# A minibinder against Lachancea LALA0S08e08108g1_1

The binder covers a surface of the Lachancea protein LALA0S08e08108g1_1 where a helix lies beside a set of strands. The helix presents a mix of polar, charged and aliphatic side chains, while the strands offer a hydrophobic patch, several amides and a pair of arginines. The 63-residue minibinder meets this surface with two helices and the short loop between them.

Target sequence, possibly a single domain of the protein: MPQNMLSQDPTTVLKTQSSTVLYRNIETGLKIAQSVDCNAFIRDKIVPTVIADREIAIEKCHVRYATKNTKTEEYVSELTEQLRQGKSVVLFAYGPHIQRGVTILELVKTRWDAKEPLEQQNTLDRFVNVVPGRNELLDRKLNVPILVSVLEMTTRGK

Starting binder: GRKLTKLEKKFFRSFIPRMAEVVKMLEGALPEVDEESQKDYKKYANGLKNDIRYYLKLLKESQ

Computed backbone of the complex, before any changes:
């Protein structure tokens, strides 16, 4: 074993910080630990595609992300009010945060008391987090799921 | 029958199919990802399934 495993070698620290995130096989320049930047990427590069596929203008959307630390009651109140104002709600989350995002939207739908029903569309995407292998010979490609949910009032005229 | 509020019934009717949908999406993606990633996807799907059990328990206890 190299002796740098027994000390705080700056080269070893730099190697452990060399992971990078790919999106659709293209380097993003992101690190998975920089969750603010990863969520910004989803908001700026993934969400617009999802809402364009639904033919929704971005200015008519209220876009938020969820993490495990998201205050559920505050988000439910905020998102419900935006729906009442006629906005489409987009809530996204990736990796371990997906569960909180699903729970928030289900609570919004549960507390929804307007006559117009809500409709939800889910889109699953993913990051690939490339990290050094355990033997340092091969990189590992760890897929991290991204859930993007769109919730909006429907018109019954279908 | 057991008395659930309108709100509790609405939650039950909506929540289970949506959780099942997300679970299906995660599990449907398993062939597209490597075995190490499959562990994480299954972990997230199981977390959603645990939420279903927890909320069902809360609904039963709220009567």
């Amino acid at each position: 074993m190299p002796q740098n495993m027994l000390s705080q070698d700056p080269t070893t620290v730099l190697k452990t910080q060399s992971s990078t995130v790919l999106y659709r096989n293209i380097e993003t320049g992101l690190k998975i630990a920089q969750s603010v930047d990863c969520n910004a990427f989803i908001r700026d590069k993934i969400v617009p595609t999802v809402i364009a596929d639904r033919e929704i203008a971005i200015e008519k959307c209220h876009v938020r992300y969820a993490t495990k630390n998201t205050k559920t009651e505050e988000y439910v109140s905020e998102l419900t009010e935006q729906l009442r104002q006629g906005k489409s709600v987009v809530l996204f989350a990736y990796g371990p945060h997906i569960q909180r995002g699903v729970t928030i939207l289900e609570l919004v739908k549960t507390r929804w008391d307007a006559k117009e029903p809500l409709e939800q569309q889910n889109t699953l995407d993913r990051f690939v987090n490339v990290v050094p292998g355990r033997n340092e010979l091969l990189d590992r490609k760890l897929n991290v799921p991204i859930l993007v949910s769109v919730l909006e009032m429907t018109t019954r005229g279908k | 029958g057991r008395k659930l509020t309108k709100l509790e019934k609405k939650f039950f009717r909506s929540f289970i199919p949506r959780m099942a949908e997300v679970v299906k999406m995660l599990e449907g993606a398993l062939p597209e990802v490597d075995e190490e990633s499959q562990k994480d996807y299954k972990k997230y799907a199981n977390g959603l399934k645990n939420d279903i059990r927890y909320y069902l328990k809360l609904l039963k206890e709220s009567q």

Nothing is measured in a lab: structures are predicted, and each effect is called from the model's rating of the interface. Every trial is compared with the incumbent, the best design up to that point, and its mutations carry forward only if it replaces the incumbent.

## Contacts with the target's strands and helix

Trial 1 puts Y41F into the starting design, and predicted affinity falls sharply. In the binder's second helix, Y41 rests against target N143 and P145. Phenylalanine lacks only the hydroxyl, yet the model can no longer place the binder reliably. The hydroxyl seems to matter, although no hydrogen bond from it to the target is evident.

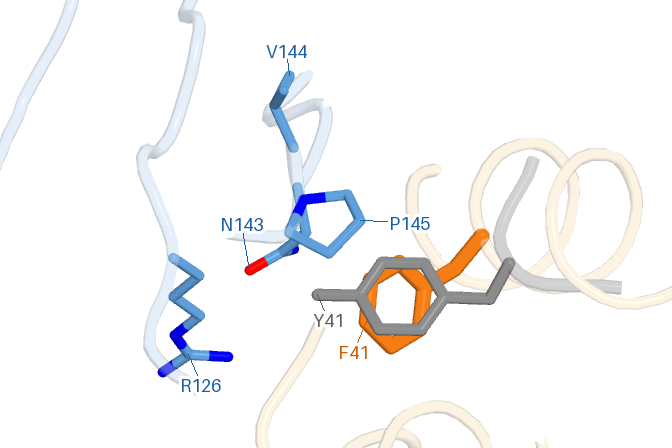
Y41F, with the old side chain in gray, the new one in orange and target R126, N143, V144 and P145 in blue. These views use one predicted model apiece and draw its polar contacts as dashes; the discussion ignores those that don't recur across predictions.

Trial 2, K10L+E36Q, is predicted to destabilize the complex greatly. In the binder's first helix, K10 hydrogen bonds to the backbone of target K109 and W112; in the second, E36 forms a salt bridge with target R140. Leucine cannot donate those bonds and glutamine has no charge, so either loss could be responsible. The variant has no dependable pose to inspect.

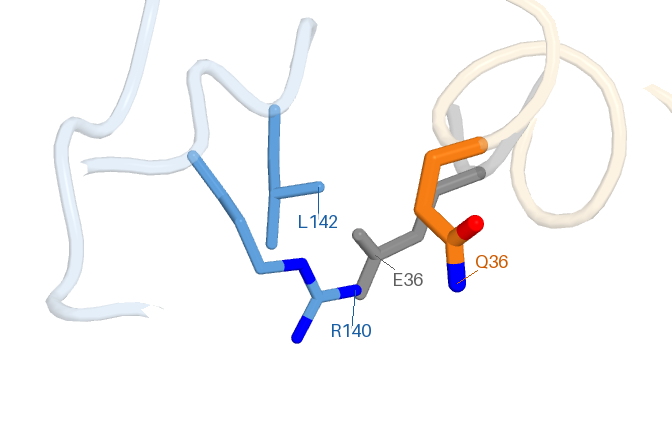
E36Q beside target R140 and L142.

With R18N+L56K in trial 3, the modelled interaction gets stronger. Binder R18, in the first helix, lies against target E106 but also near the like charge of target K109. The shorter, neutral N18 removes that pairing and hydrogen bonds to target E106, Q120 and N122, while binder Y55 loses contact with target T103. Binder position 56 has no lasting target contact before or after. N18 offers the more visible explanation, but neither mutation is tested alone. Both enter the new incumbent.

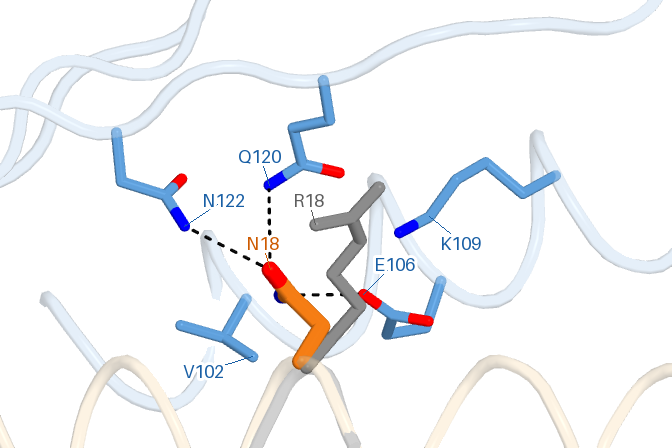
R18N among target V102, E106, K109, Q120 and N122.

Trial 4 applies Y41F to this incumbent, and the modelled interaction gets much weaker. F41 keeps the tyrosine's contacts with target N143 and P145 and adds V144, so lost packing does not explain the result. In both backgrounds, the difference is the hydroxyl.

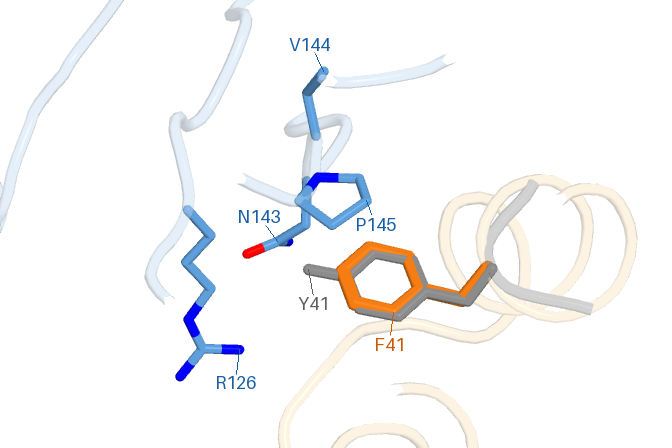
Y41F near target R126, N143, V144 and P145.

Under S14K+L48P, trial 5, predicted affinity falls steeply. Binder S14 only grazes target E106 and K109, and K14 finds no stable partner. Binder L48 sits against Q99 and V102 of the target helix, which P48 hardly reaches, and binder N18 loses its bonds to target Q120 and N122. Proline lacks a backbone amide hydrogen and may distort this part of the second helix, though the lysine could share the blame.

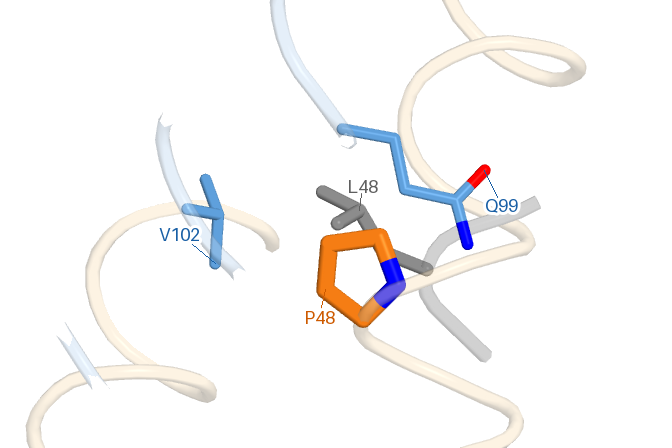
L48P opposite target Q99 and V102.

## The binder's loop and the helices flanking it

Trial 6 tests V33Q, which is predicted to destabilize the complex severely. In the binder's loop, V33 leans on target N143. Glutamine keeps that contact and adds a hydrogen bond, but binder D34 loses its own bond to target N143, and binder N18 loses one to target Q120. The longer side chain may be displacing a neighbor that already serves the site well.

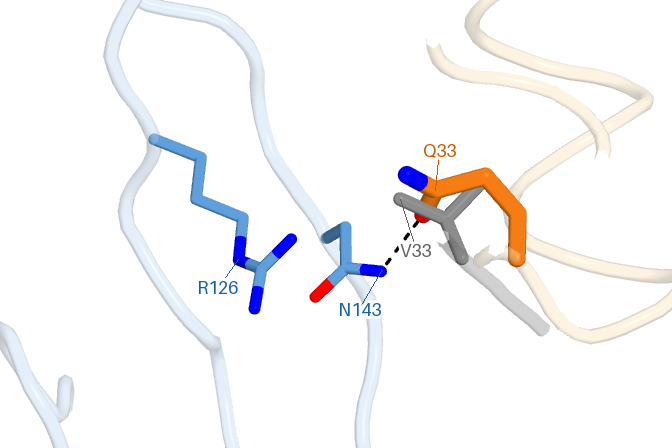
V33Q with target R126 and N143.

In trial 7, S37H+L48W leaves predicted affinity about level. Binder S37 hydrogen bonds to the backbone of target N143, whereas H37 bonds to that of target K141 and touches target R140. Binder W48 meets target I98 in place of Q99 and V102. The first helix gains contacts, but binder D34 loses its hydrogen bond and E36 its salt bridge. Gains and losses appear to cancel, and the incumbent stays.

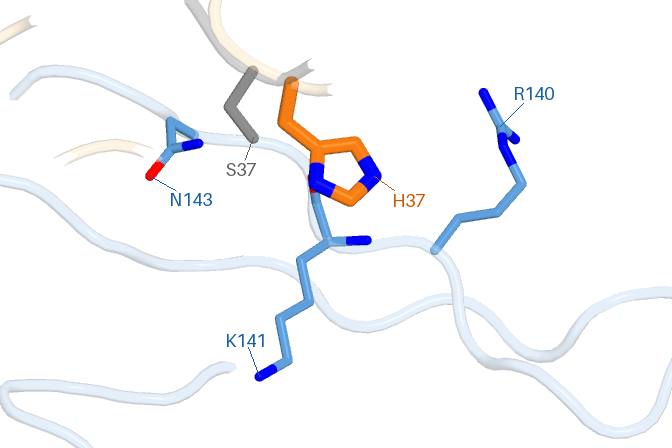
S37H with target R140, K141 and N143, the old binder superimposed on the new pose.

Trial 8 combines V22R+L26P, and the modelled interaction gets far weaker. Both original residues reach from the first helix to hydrophobic surface: binder V22 to target V102 and L147, and binder L26 to target L124 and P145. No trustworthy pose emerges for the variant. A charge in this patch and a proline in the helix are both plausible causes.

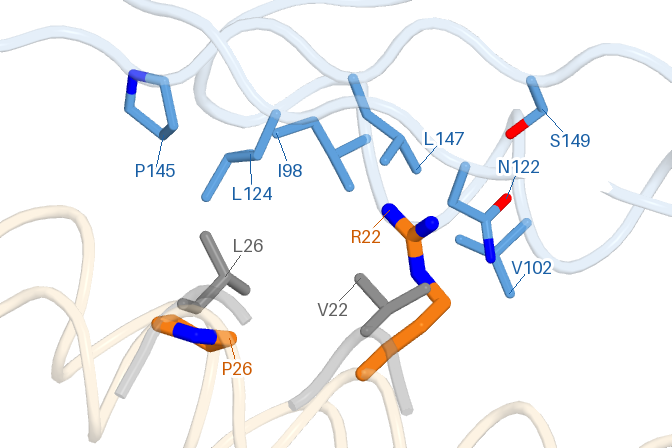
V22R+L26P overlaid on the earlier design's pose, with target residues including V102, L124, P145 and L147.

A29Q, in trial 9, makes little difference to predicted affinity. Late in the first helix, binder A29 just brushes target L124. Glutamine makes fuller contact there, while binder N18 loses its bond to target Q120, so the extra reach brings no evident net benefit.

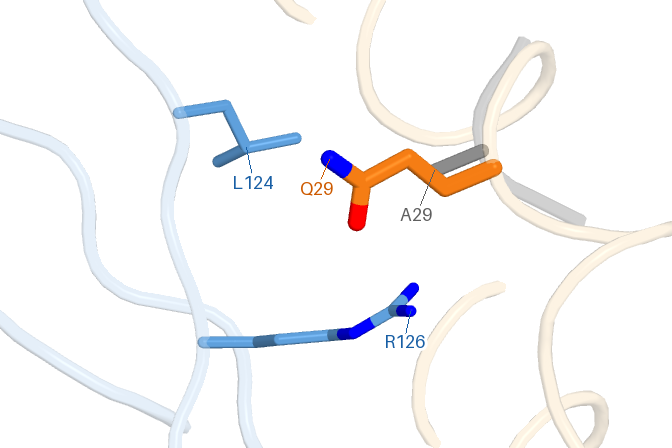
A29Q next to target L124 and R126.

## Positions away from the contact surface

Trial 10 introduces F12M, and predicted affinity rises sharply. Neither side chain at this first-helix position stays in touch with the target. Nearby, binder K10 gains a hydrogen bond to the backbone of target T110, and binder F11 reaches target E106. Binder N18 and L48 lose contact with target Q120 and V102, respectively. A flexible methionine may let the helix settle differently, but the contacts do not account for so large an effect. F12M joins the incumbent.

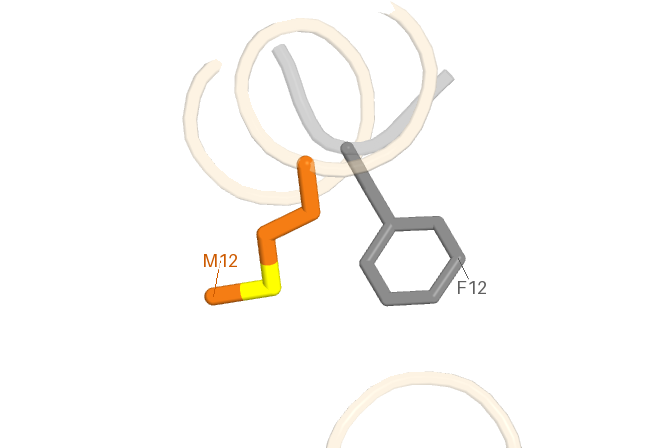
F12M, with no target residue near enough to draw.

With Y54L in trial 11, the modelled interaction is essentially unchanged. Neither tyrosine nor leucine engages the target consistently from this second-helix position, which fits the neutral result.

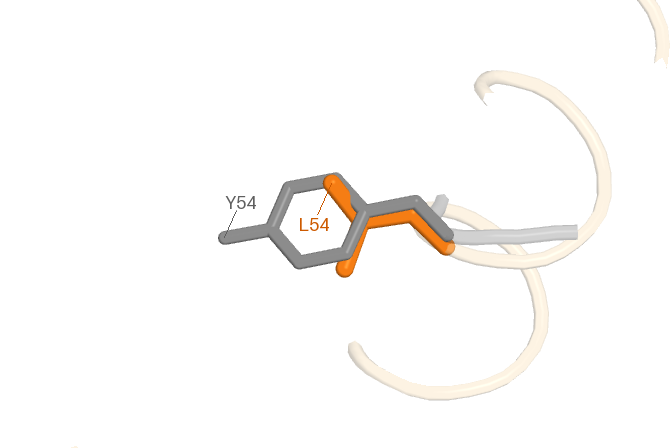
Y54L, with no target residue within drawing range.

## Along the target's strands

Trial 12, V33I, holds predicted affinity steady. In the current incumbent, binder V33 contacts both target R126 and N143, and isoleucine does the same; binder Y41 also picks up target V144. Unlike glutamine, isoleucine retains valine's branch near the backbone, a shape that may suit the loop.

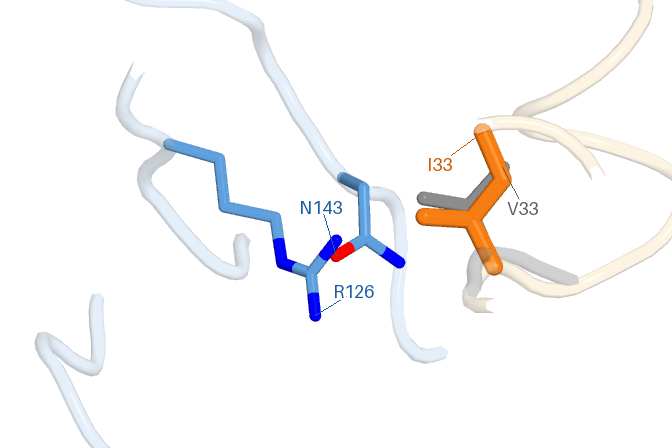
V33I against target R126 and N143.

In trial 13, Y44P is predicted neither to stabilize nor to destabilize the complex appreciably. Binder Y44 covers target G95, P96 and P145, whereas proline touches target I98. Binder D40, G47 and L48 gain contacts as V22, L26 and V33 lose some. The interface seems to adjust around this proline, despite its place in the second helix.

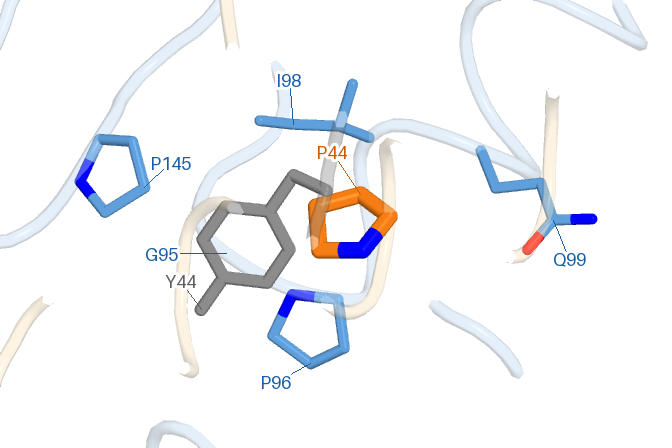
Y44P with target G95, P96, I98, Q99 and P145.

Trial 14 makes Y41Q, and predicted affinity falls a long way. The binder gives up the ring that lies on target N143 and P145, and its placement becomes uncertain. Together with Y41F, this suggests that neither a polar group nor a ring suffices alone, and tyrosine supplies both.

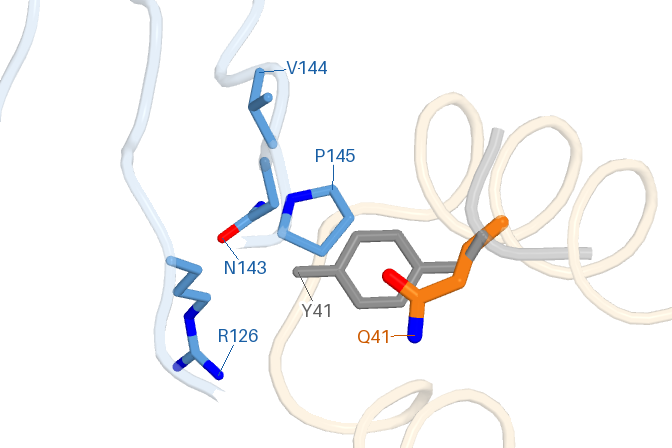
Y41Q overlaid on the earlier design's pose, with target R126, N143, V144 and P145.

After M25L in trial 15, the modelled interaction is about as strong as before. From the first helix, binder M25 lies along target N122, T123 and L124. Leucine keeps target N122 and L124, so the contact with T123 appears dispensable.

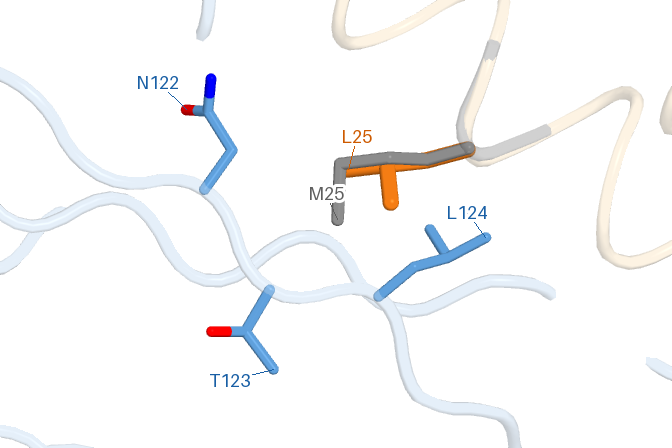
M25L alongside target N122, T123 and L124.

## Facing target V102 and E106

Trial 16 brings in M19A, which is predicted to stabilize the complex. Binder M19, in the first helix, presses on target V102 and E106, while alanine only skims V102. Other binder residues gain: F15 reaches target V102, N18 recovers its bond to target Q120, and the G47 backbone bonds to target Q99. Removing bulk plausibly lets both helices seat better. M19A is carried forward in the incumbent.

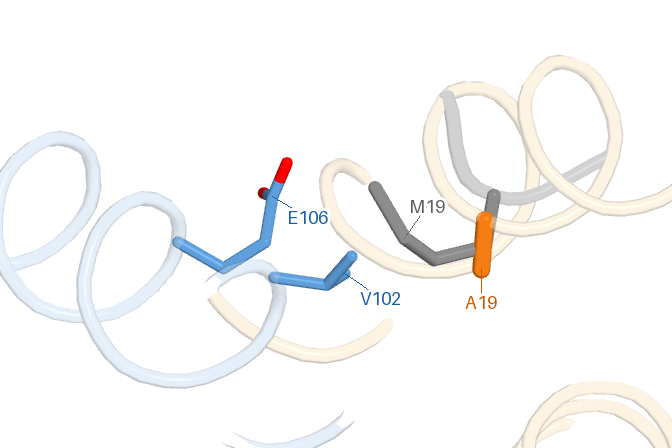
M19A facing target V102 and E106.

F15Y, in trial 17, has no clear effect on predicted affinity. Both rings lie against target V102 and E106, and the backbone hydrogen bond with target E106 persists. The added hydroxyl finds no apparent partner.

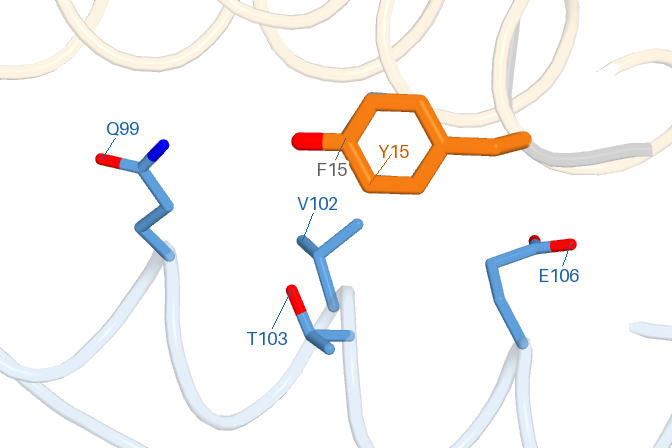
F15Y near target Q99, V102, T103 and E106.

## Around target R126 and Q99

Trial 18 pairs E32Y+G47Y, and the predicted stability of the complex stays much the same. Binder position 32 trades its salt bridge with target R126 for a backbone hydrogen bond, and binder V33 loses touch with that arginine. Binder position 47 swaps a backbone bond to target Q99 for packing against it. The two mutations may each be neutral or may offset one another.

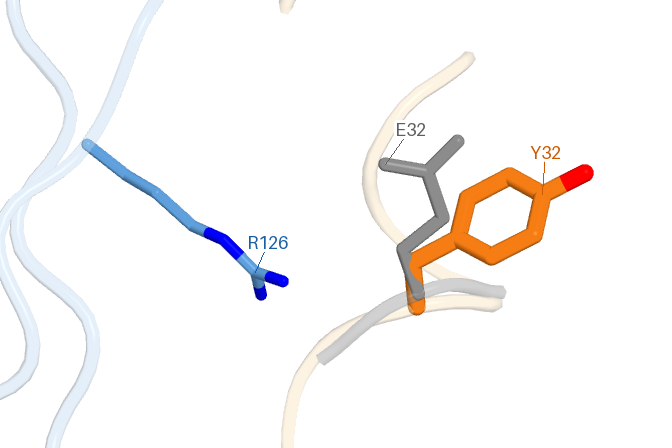
E32Y beside target R126.

In trial 19, V33T leaves the modelled interaction roughly where it is. Threonine keeps contact with target N143 but not R126, and binder E32 exchanges its salt bridge with that arginine for a backbone bond. Threonine is polar but shaped like valine, which suggests that shape counts for more than hydrophobicity here.

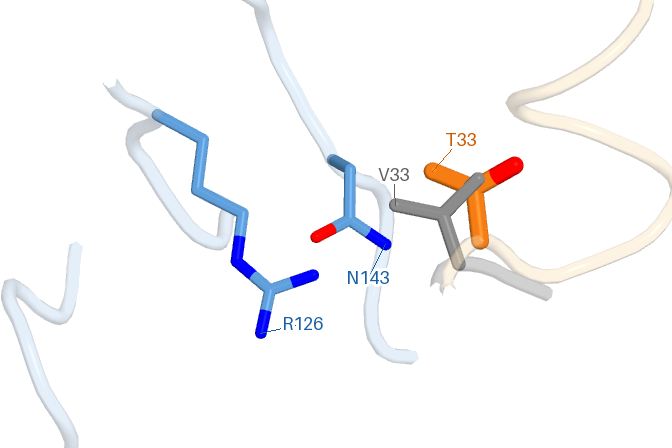
V33T with target R126 and N143.

## The interface as a whole

The best design overall carries F12M+R18N+M19A+L56K. Its interface is modelled with confidence, and its predicted interaction is far stronger than that of the starting binder.

Its sequence: GRKLTKLEKKFMRSFIPNAAEVVKMLEGALPEVDEESQKDYKKYANGLKNDIRYYKKLLKESQ

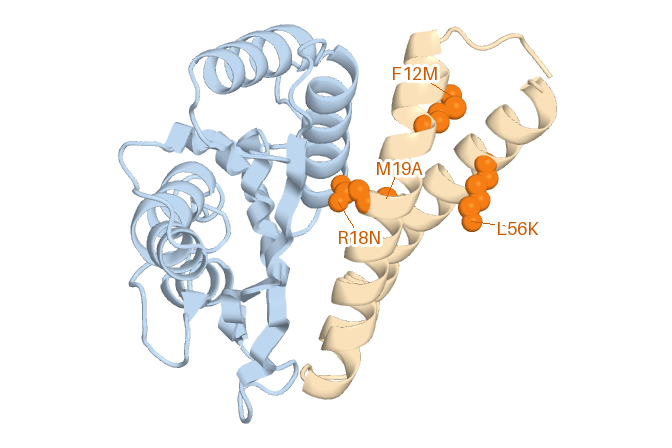
The whole final complex, with the target in pale blue, the binder in pale orange and the side chains that differ from the start as orange spheres.

Along the target's strands, the predictions favor tyrosine at binder position 41, against target N143 and P145, and a beta-branched residue (valine, isoleucine or threonine) at binder position 33. The best design also keeps hydrophobic binder residues at 22, 25 and 26 over target L124, P145 and L147. Binder D34 and S37 hydrogen bond to target N143, and binder E36 pairs with target R140.

Along the target's helix, the favored binder has K10 bonding to the target backbone, an aromatic ring at 15 and a small side chain at 19. It has a neutral amide at 18, tested only together with lysine at 56. Methionine is preferred to phenylalanine at binder position 12, apparently through an indirect effect.

The predictions argue against removing either the ring or the hydroxyl of binder Y41, and against glutamine at 33. They also disfavor K10L+E36Q, which strips polar anchors, and V22R+L26P and S14K+L48P, which each add a positive charge and replace an interface leucine with proline. Binder positions 15, 25, 29, 44 and 54 accept the substitutions tried with little predicted gain or loss.